# Reading an Antibody Interface, One Substitution at a Time

The target is a carrier domain-containing protein from Gammaproteobacteria, and the sequence used here may be one domain of it. The binder is an antibody Fv, made of a heavy-chain variable domain (VH) and a light-chain variable domain (VL).

Target: MERRRQIKQFVLQNFLFSDKEDAIDDHDSLIRGGIVDSTGIHELILFLEQNYQISVTPEEMTPATFDSIHSVDAFVTRKLLA

Starting design: VH: QVQLVQSGAEVKKPGSSVKVSCKASGGTISGGYFSWVRQAPGQGLEWMGWILPSLGTTNYAQKFQGRVIITADESSNTAYMELNSLKSEDTAVYYCAKRVLERVDDDGDGGYKINTIWGQGTMVTVSS VL: DIVLTQTPLSLPVSLGDQASISCRSSQSLLDEDFGDPYHWYLQKPGQSPKLLIYKASDRASGVPDRFSGSGSGTDFTLKISRVEAEDLGVYFCSQVDLDLRRTFGAGTKLELK

Residues are numbered sequentially along each chain shown, not by an antibody scheme. Every structure and outcome below is computed by a structure prediction model; none has been tested in the laboratory.

The site combines three stretches of the target: the start of the chain (M1, E2, R3, Q6), a middle segment (F47 and Q50 to S55), and the C-terminal end (A74 to A82). Its chemistry is mixed. F47, Y52, I54, L80 and L81 offer greasy surface, N51, Q53 and Q6 offer hydrogen-bonding groups, and E2, R3, R78 and K79 carry charge.

In the starting design, VH covers the first two stretches and reaches L80. Its G32 pairs backbone to backbone with target N51, Y33 lies against Y52 and L80, L55 covers Q6, N51 and Y52, and L101 meets I54. VL handles the C-terminal end, with F34, P37, V96 and L100 all touching target leucines. Each variant below changes the best design so far, which at first is the starting design.

## 1. V to S at position 96 in VL

Position 96 sits in CDR-L3. The substitution of V by S is predicted to strengthen binding, so this variant becomes the best design so far. V96 packs against target L81, whereas S96 has hardly any contact with it. Elsewhere, VH R99 gains packing on target L80. Losing a greasy contact would not normally help, and the contacts alone do not explain the gain. One possible inference is that the smaller, polar side chain lets the neighboring loops settle better.

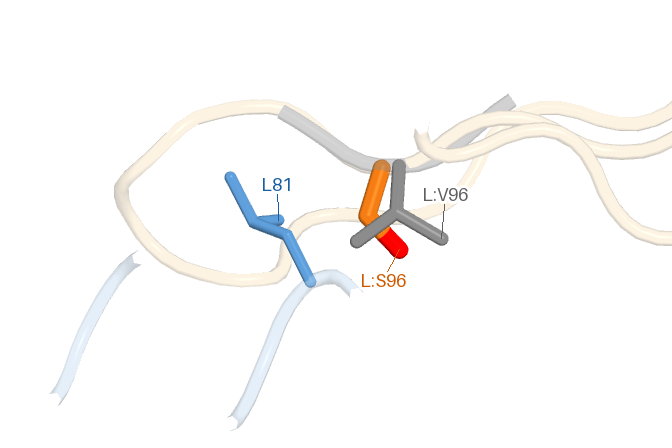
V to S at position 96 in VL, near target L81, with the old side chain in gray, the new one in orange and the target's residues in blue. Throughout, dashed lines are the polar contacts of just the one model drawn; the description keeps to bonds found in a majority of the models.

## 2. R to S at position 99 in VH

Position 99 is in CDR-H3. Replacing R with S is predicted to weaken binding by a large margin, and the best design so far is unchanged. The R99 side chain hydrogen-bonds to the target backbone at Q53 and K79 and also lies against L80. With S99, the model finds no placement it can trust. The likely reason is reach: serine is short and uncharged, so it cannot easily span the two target segments that arginine links.

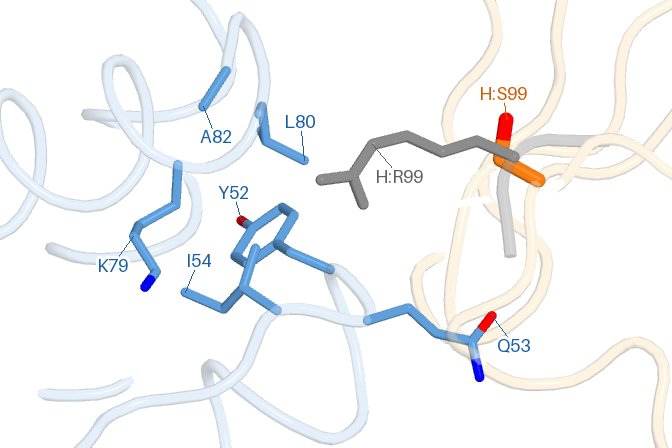
R to S at position 99 in VH, with target Y52, Q53, I54, K79, L80 and A82.

## 3. G to P at position 32 in VH

G32, in CDR-H1, touches the target through its backbone, which hydrogen-bonds to the backbone of target N51. The P32 variant is predicted to weaken binding greatly, and it is set aside. No reliable pose emerges. Proline's ring restricts the backbone, which plausibly disturbs a contact that the backbone itself makes.

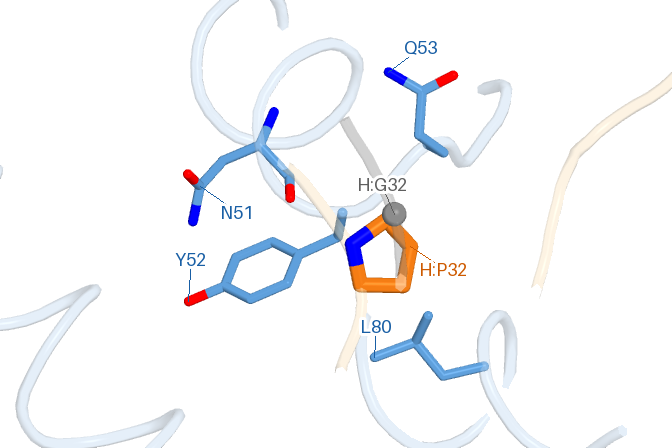
G to P at position 32 in VH, with target N51, Y52, Q53 and L80.

## 4. L to R at position 101 in VH

L101 is in CDR-H3 and, in the best design so far, packs against target Q53, I54 and S55. Changing it to R is predicted to weaken binding severely, so L101 stays. The model cannot place the R101 variant with confidence. A probable cause is that a long, charged side chain is a poor replacement for a greasy one beside I54.

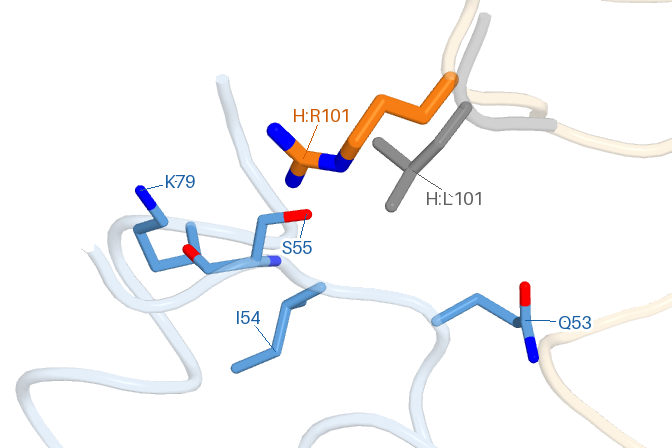
L to R at position 101 in VH, with target Q53, I54, S55 and K79.

## 5. Y to W at position 33 in VH

This substitution in CDR-H1 exchanges one aromatic residue for another. Even so, it is predicted to weaken binding by a wide margin, and Y33 is kept. Y33 packs on target Y52 and L80; with W33, the predicted complex is no longer dependable. Tryptophan is bulkier and lacks tyrosine's hydroxyl group, so the space between Y52 and L80 may simply not suit it.

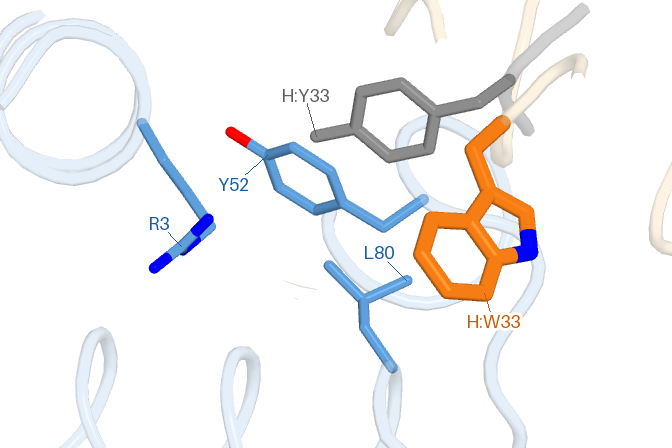
Y to W at position 33 in VH, with target R3, Y52 and L80.

## 6. T to K at position 57 in VH

T57, in CDR-H2, hydrogen-bonds to target E2 and Q6 and packs on E2. Putting K here is predicted to weaken binding heavily, and the best design so far still carries T57. No convincing pose is found for K57. On paper, a positive charge should suit negative E2. However, target R3 and R5 are also close, and their repulsion may offset that attraction.

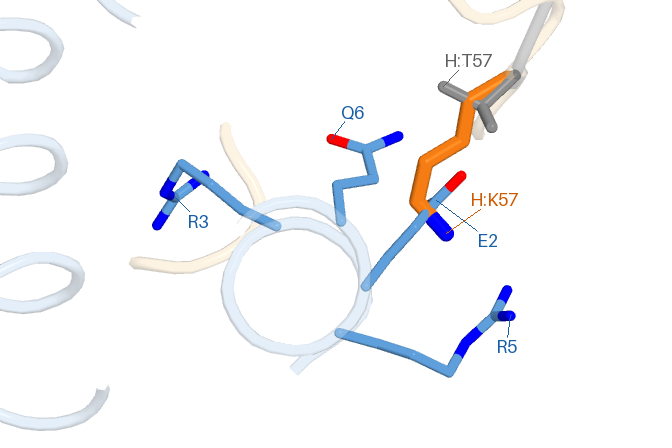
T to K at position 57 in VH, with the variant laid onto the earlier design's pose, beside target E2, R3, R5 and Q6.

## 7. D to G at position 99 in VL

D99 lies in CDR-L3 and only grazes target M1. Its replacement by G is nevertheless predicted to weaken binding by a large amount, so the variant is dropped. The model loses confidence in how the partners fit together. So slight a contact cannot account for this directly. Glycine makes a loop more flexible, which may unsettle the neighbors L98 and L100, both of which do touch the target.

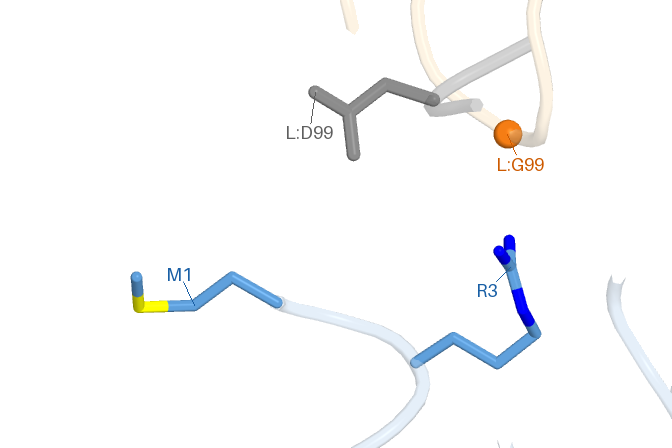
D to G at position 99 in VL, with the variant laid onto the earlier design's pose, beside target M1 and R3.

## 8. L to T at position 101 in VH

Here the CDR-H3 leucine from variant 4 is replaced by a smaller, uncharged residue. T101 is predicted to weaken binding, though not as drastically as R101 did, and L101 is retained. L101 packs on target Q53, I54 and S55, while T101 keeps only a marginal contact with Q53. VL F34 gains packing on L81, but that does not appear to compensate. The probable reason is that threonine offers too little greasy surface for I54.

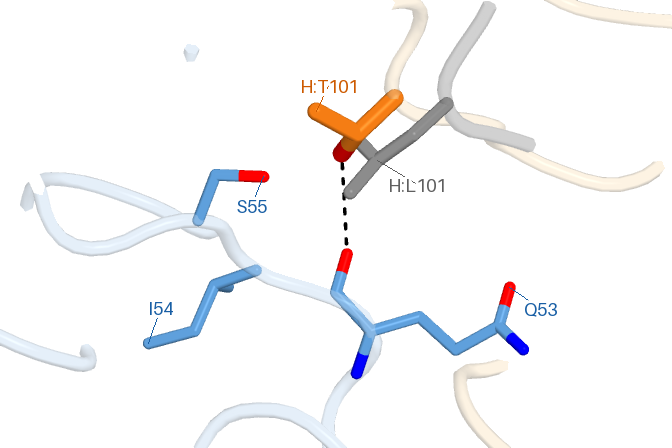
L to T at position 101 in VH, with target Q53, I54 and S55.

## 9. W to N at position 50 in VH

W50 stands at the start of CDR-H2 and makes only a faint contact with target E2. Substituting N is predicted to weaken binding profoundly, and W50 remains. The pose again becomes unreliable. Since W50 hardly meets the target, its main role is probably internal: a large aromatic side chain can support the surrounding loops in a way that small, polar asparagine cannot.

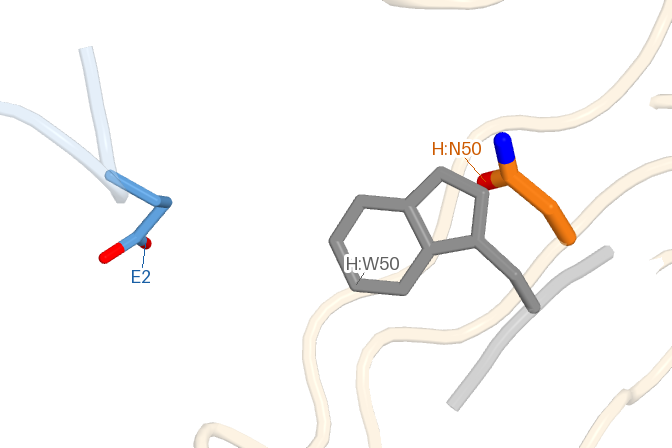
W to N at position 50 in VH, beside target E2.

## 10. L to F at position 55 in VH

Position 55 is in CDR-H2. With F in place of L, the variant is predicted to strengthen binding, and it becomes the best design so far. L55 packs on target Q6, N51 and Y52; F55 keeps all three and adds F47. VH S54 also gains packing on N51, while T57 loses its packing on E2. Phenylalanine's larger aromatic surface is a reasonable explanation, since it reaches a further greasy residue.

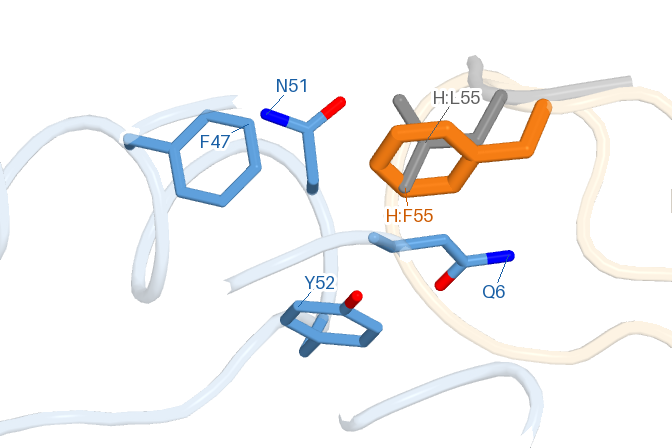
L to F at position 55 in VH, with target Q6, F47, N51 and Y52.

## 11. I to K at position 114 in VH

I114, late in CDR-H3, has only a passing contact with target A82. Changing it to K is predicted to weaken binding strongly, so the best design so far keeps I114. The model now docks the antibody differently, with K114 forming a salt bridge to target D37 and a hydrogen bond to T39. Opposite charges attract, but this new pairing evidently does not make up, in the prediction, for leaving the earlier arrangement.

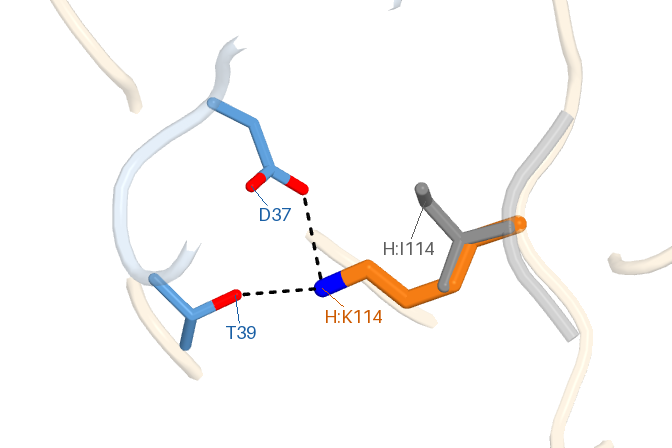
I to K at position 114 in VH, with the old binder laid onto the new pose, beside target D37 and T39.

## 12. L to R at position 101 in VH, with F55 present

This repeats the substitution of variant 4 in a design that now contains F55. Once more it is predicted to weaken binding by a large margin, and L101 stays. This time there is a pose to inspect. R101 still packs on target I54 but no longer on Q53 or S55, and VH Y33 loses its packing on Y52, although T57 regains E2. The inference from variant 4 still holds: charge and length suit this greasy spot badly.

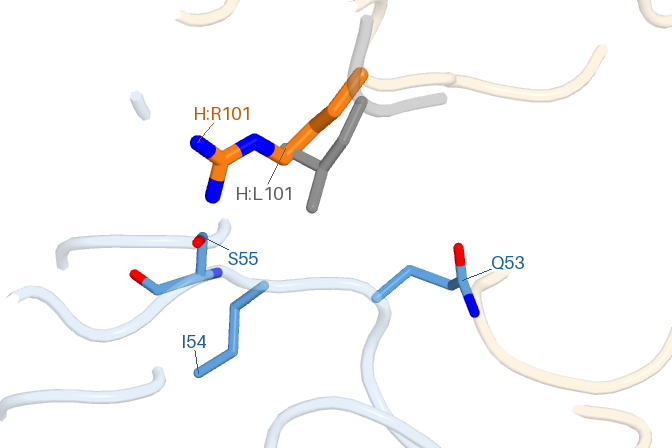
L to R at position 101 in VH, with target Q53, I54 and S55.

## 13. S to H at position 54 in VH

S54, in CDR-H2, hydrogen-bonds to target N51 and packs on it. The H54 variant is predicted to weaken binding, and S54 is kept. Histidine preserves both contacts with N51, and T57 regains packing on E2, but Y33 loses its packing on Y52. Histidine's extra bulk may therefore be costing a contact elsewhere in the interface.

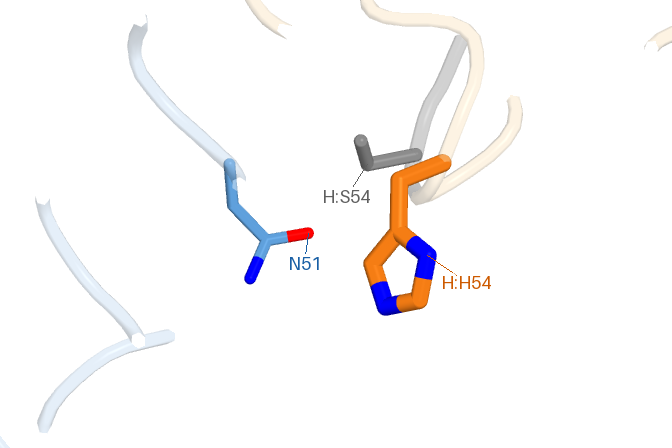
S to H at position 54 in VH, beside target N51.

## 14. D to N at position 33 in VL

D33 is in CDR-L1, just within reach of target R78. Replacing it with N is predicted to weaken binding, so D33 stays. By contact count alone the variant looks improved: the backbone of N33 hydrogen-bonds to R78, and VH T57 packs on E2. What disappears is the negative charge of aspartate near positive R78, a plausible reason for the loss.

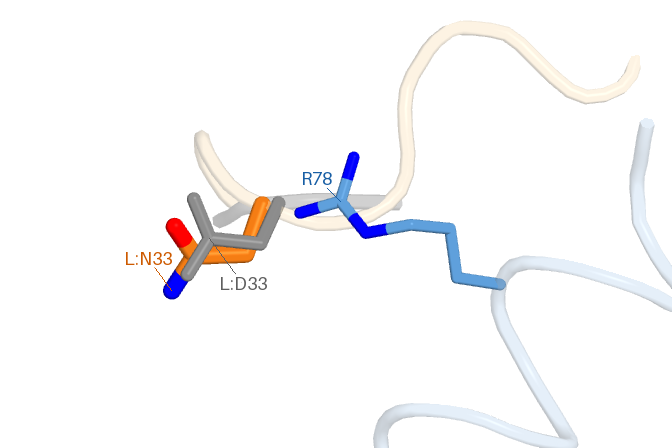
D to N at position 33 in VL, beside target R78.

## 15. P to Y at position 37 in VL

Position 37 is also in CDR-L1. Exchanging P for Y is predicted to strengthen binding, and the variant becomes the best design so far. Both residues pack on target L81, and VH T57 regains its packing on E2. The listed contacts barely distinguish the two, but tyrosine's larger aromatic side chain may cover L81 more fully.

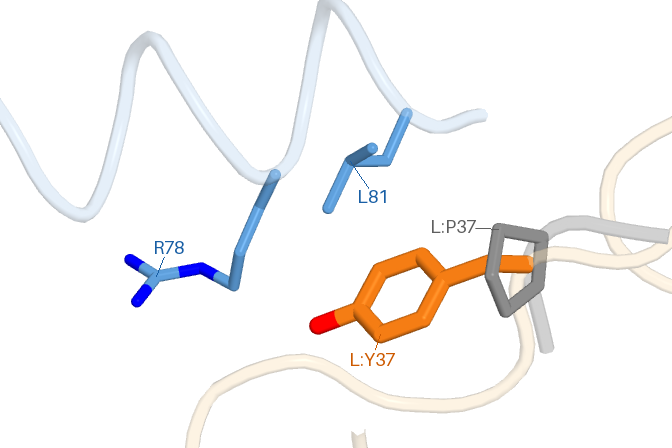
P to Y at position 37 in VL, with target R78 and L81.

## 16. F to W at position 55 in VH

This variant enlarges the CDR-H2 aromatic introduced in variant 10. W55 is predicted to weaken binding, and F55 is retained. W55 still packs on target Q6 and F47, adds Q9, and hydrogen-bonds to N51. In exchange it gives up Y52, and S54 no longer packs on N51. VL Y37 gains packing on R78. Tryptophan is probably too large to keep phenylalanine's full set of contacts.

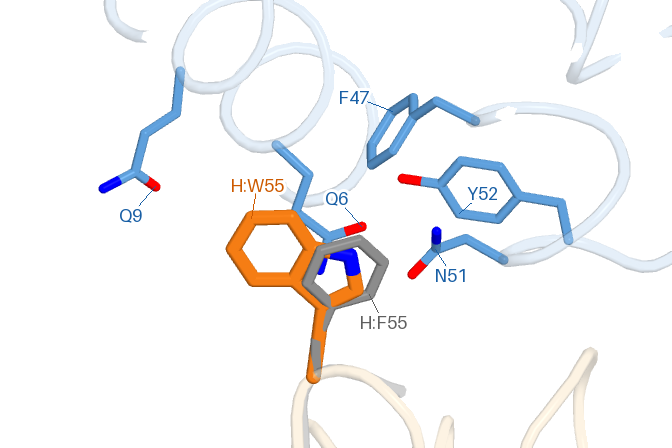
F to W at position 55 in VH, with target Q6, Q9, F47, N51 and Y52.

## 17. S to F at position 54 in VH

The CDR-H2 serine of variant 13 now gives way to a large, nonpolar residue. F54 is predicted to weaken binding by a large margin, so S54 stays in place. F54 still packs on target N51 but loses the hydrogen bond to it, and Y33 again loses its packing on Y52. Phenylalanine's side chain cannot hydrogen-bond, and its bulk may disturb the surroundings as histidine's seems to.

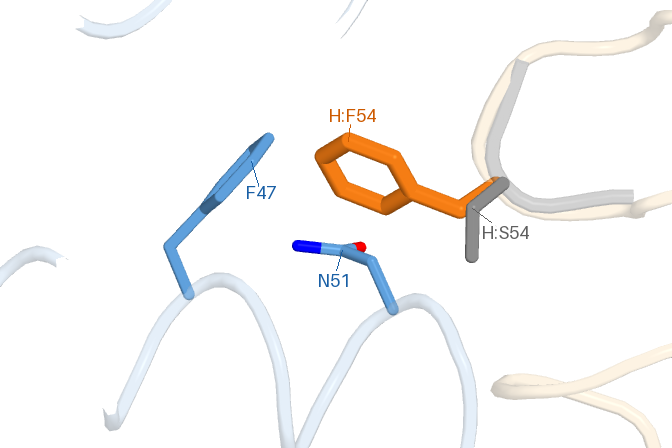
S to F at position 54 in VH, with target F47 and N51.

## The best design overall

The variant with Y37 is the best overall. It differs from the starting design by three substitutions, V96S and P37Y in VL and L55F in VH, and is predicted to bind far more strongly than the start.

Final design: VH: QVQLVQSGAEVKKPGSSVKVSCKASGGTISGGYFSWVRQAPGQGLEWMGWILPSFGTTNYAQKFQGRVIITADESSNTAYMELNSLKSEDTAVYYCAKRVLERVDDDGDGGYKINTIWGQGTMVTVSS VL: DIVLTQTPLSLPVSLGDQASISCRSSQSLLDEDFGDYYHWYLQKPGQSPKLLIYKASDRASGVPDRFSGSGSGTDFTLKISRVEAEDLGVYFCSQSDLDLRRTFGAGTKLELK

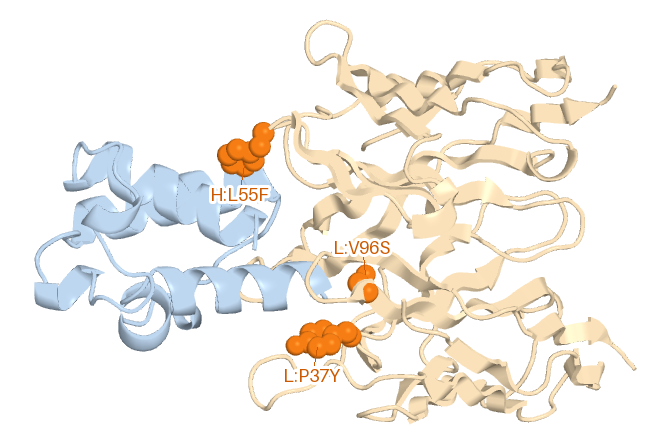
The whole final complex, with the target in pale blue, the binder in pale orange, and the side chains that differ from the start as orange spheres.

## What this target wants from a binder

The predictions favor a binder that treats the site as two halves. On the VH side, the middle segment of the target calls for a close, mostly uncharged fit. Position 55 does best with a mid-sized aromatic: F is favored over both L and W, and it covers target Q6, F47, N51 and Y52. Next to it, position 54 favors small, polar S, which hydrogen-bonds to N51; H and F are both predicted to be worse. Position 33 favors Y over W against Y52 and L80, and position 32 favors G, whose backbone pairs with N51, over P.

In CDR-H3, position 101 calls for a greasy side chain beside I54. T is predicted to be worse than L, and R far worse in both designs where it appears. Position 99 favors a long side chain able to hydrogen-bond, since R reaches the backbone of Q53 and K79 where S does not. At position 57, T is favored over K despite the nearby E2.

On the VL side, the C-terminal end of the target favors aromatic and greasy contacts, with a negative charge near R78. Y at position 37 is preferred over P against L81, and D at position 33 over N. S at position 96 is preferred over V, for reasons the contacts leave open.

Some positions matter without touching much. W50 in VH and D99 in VL barely meet the target, yet replacing either is predicted to be very costly, so a weak contact is no license to change a residue. Nor is a new salt bridge a gain in itself, as K114 shows when it comes with a different pose. What to avoid, then, is proline or excess bulk in the tight VH loops, charge beside I54, and the loss of side chains that may hold the loops in shape.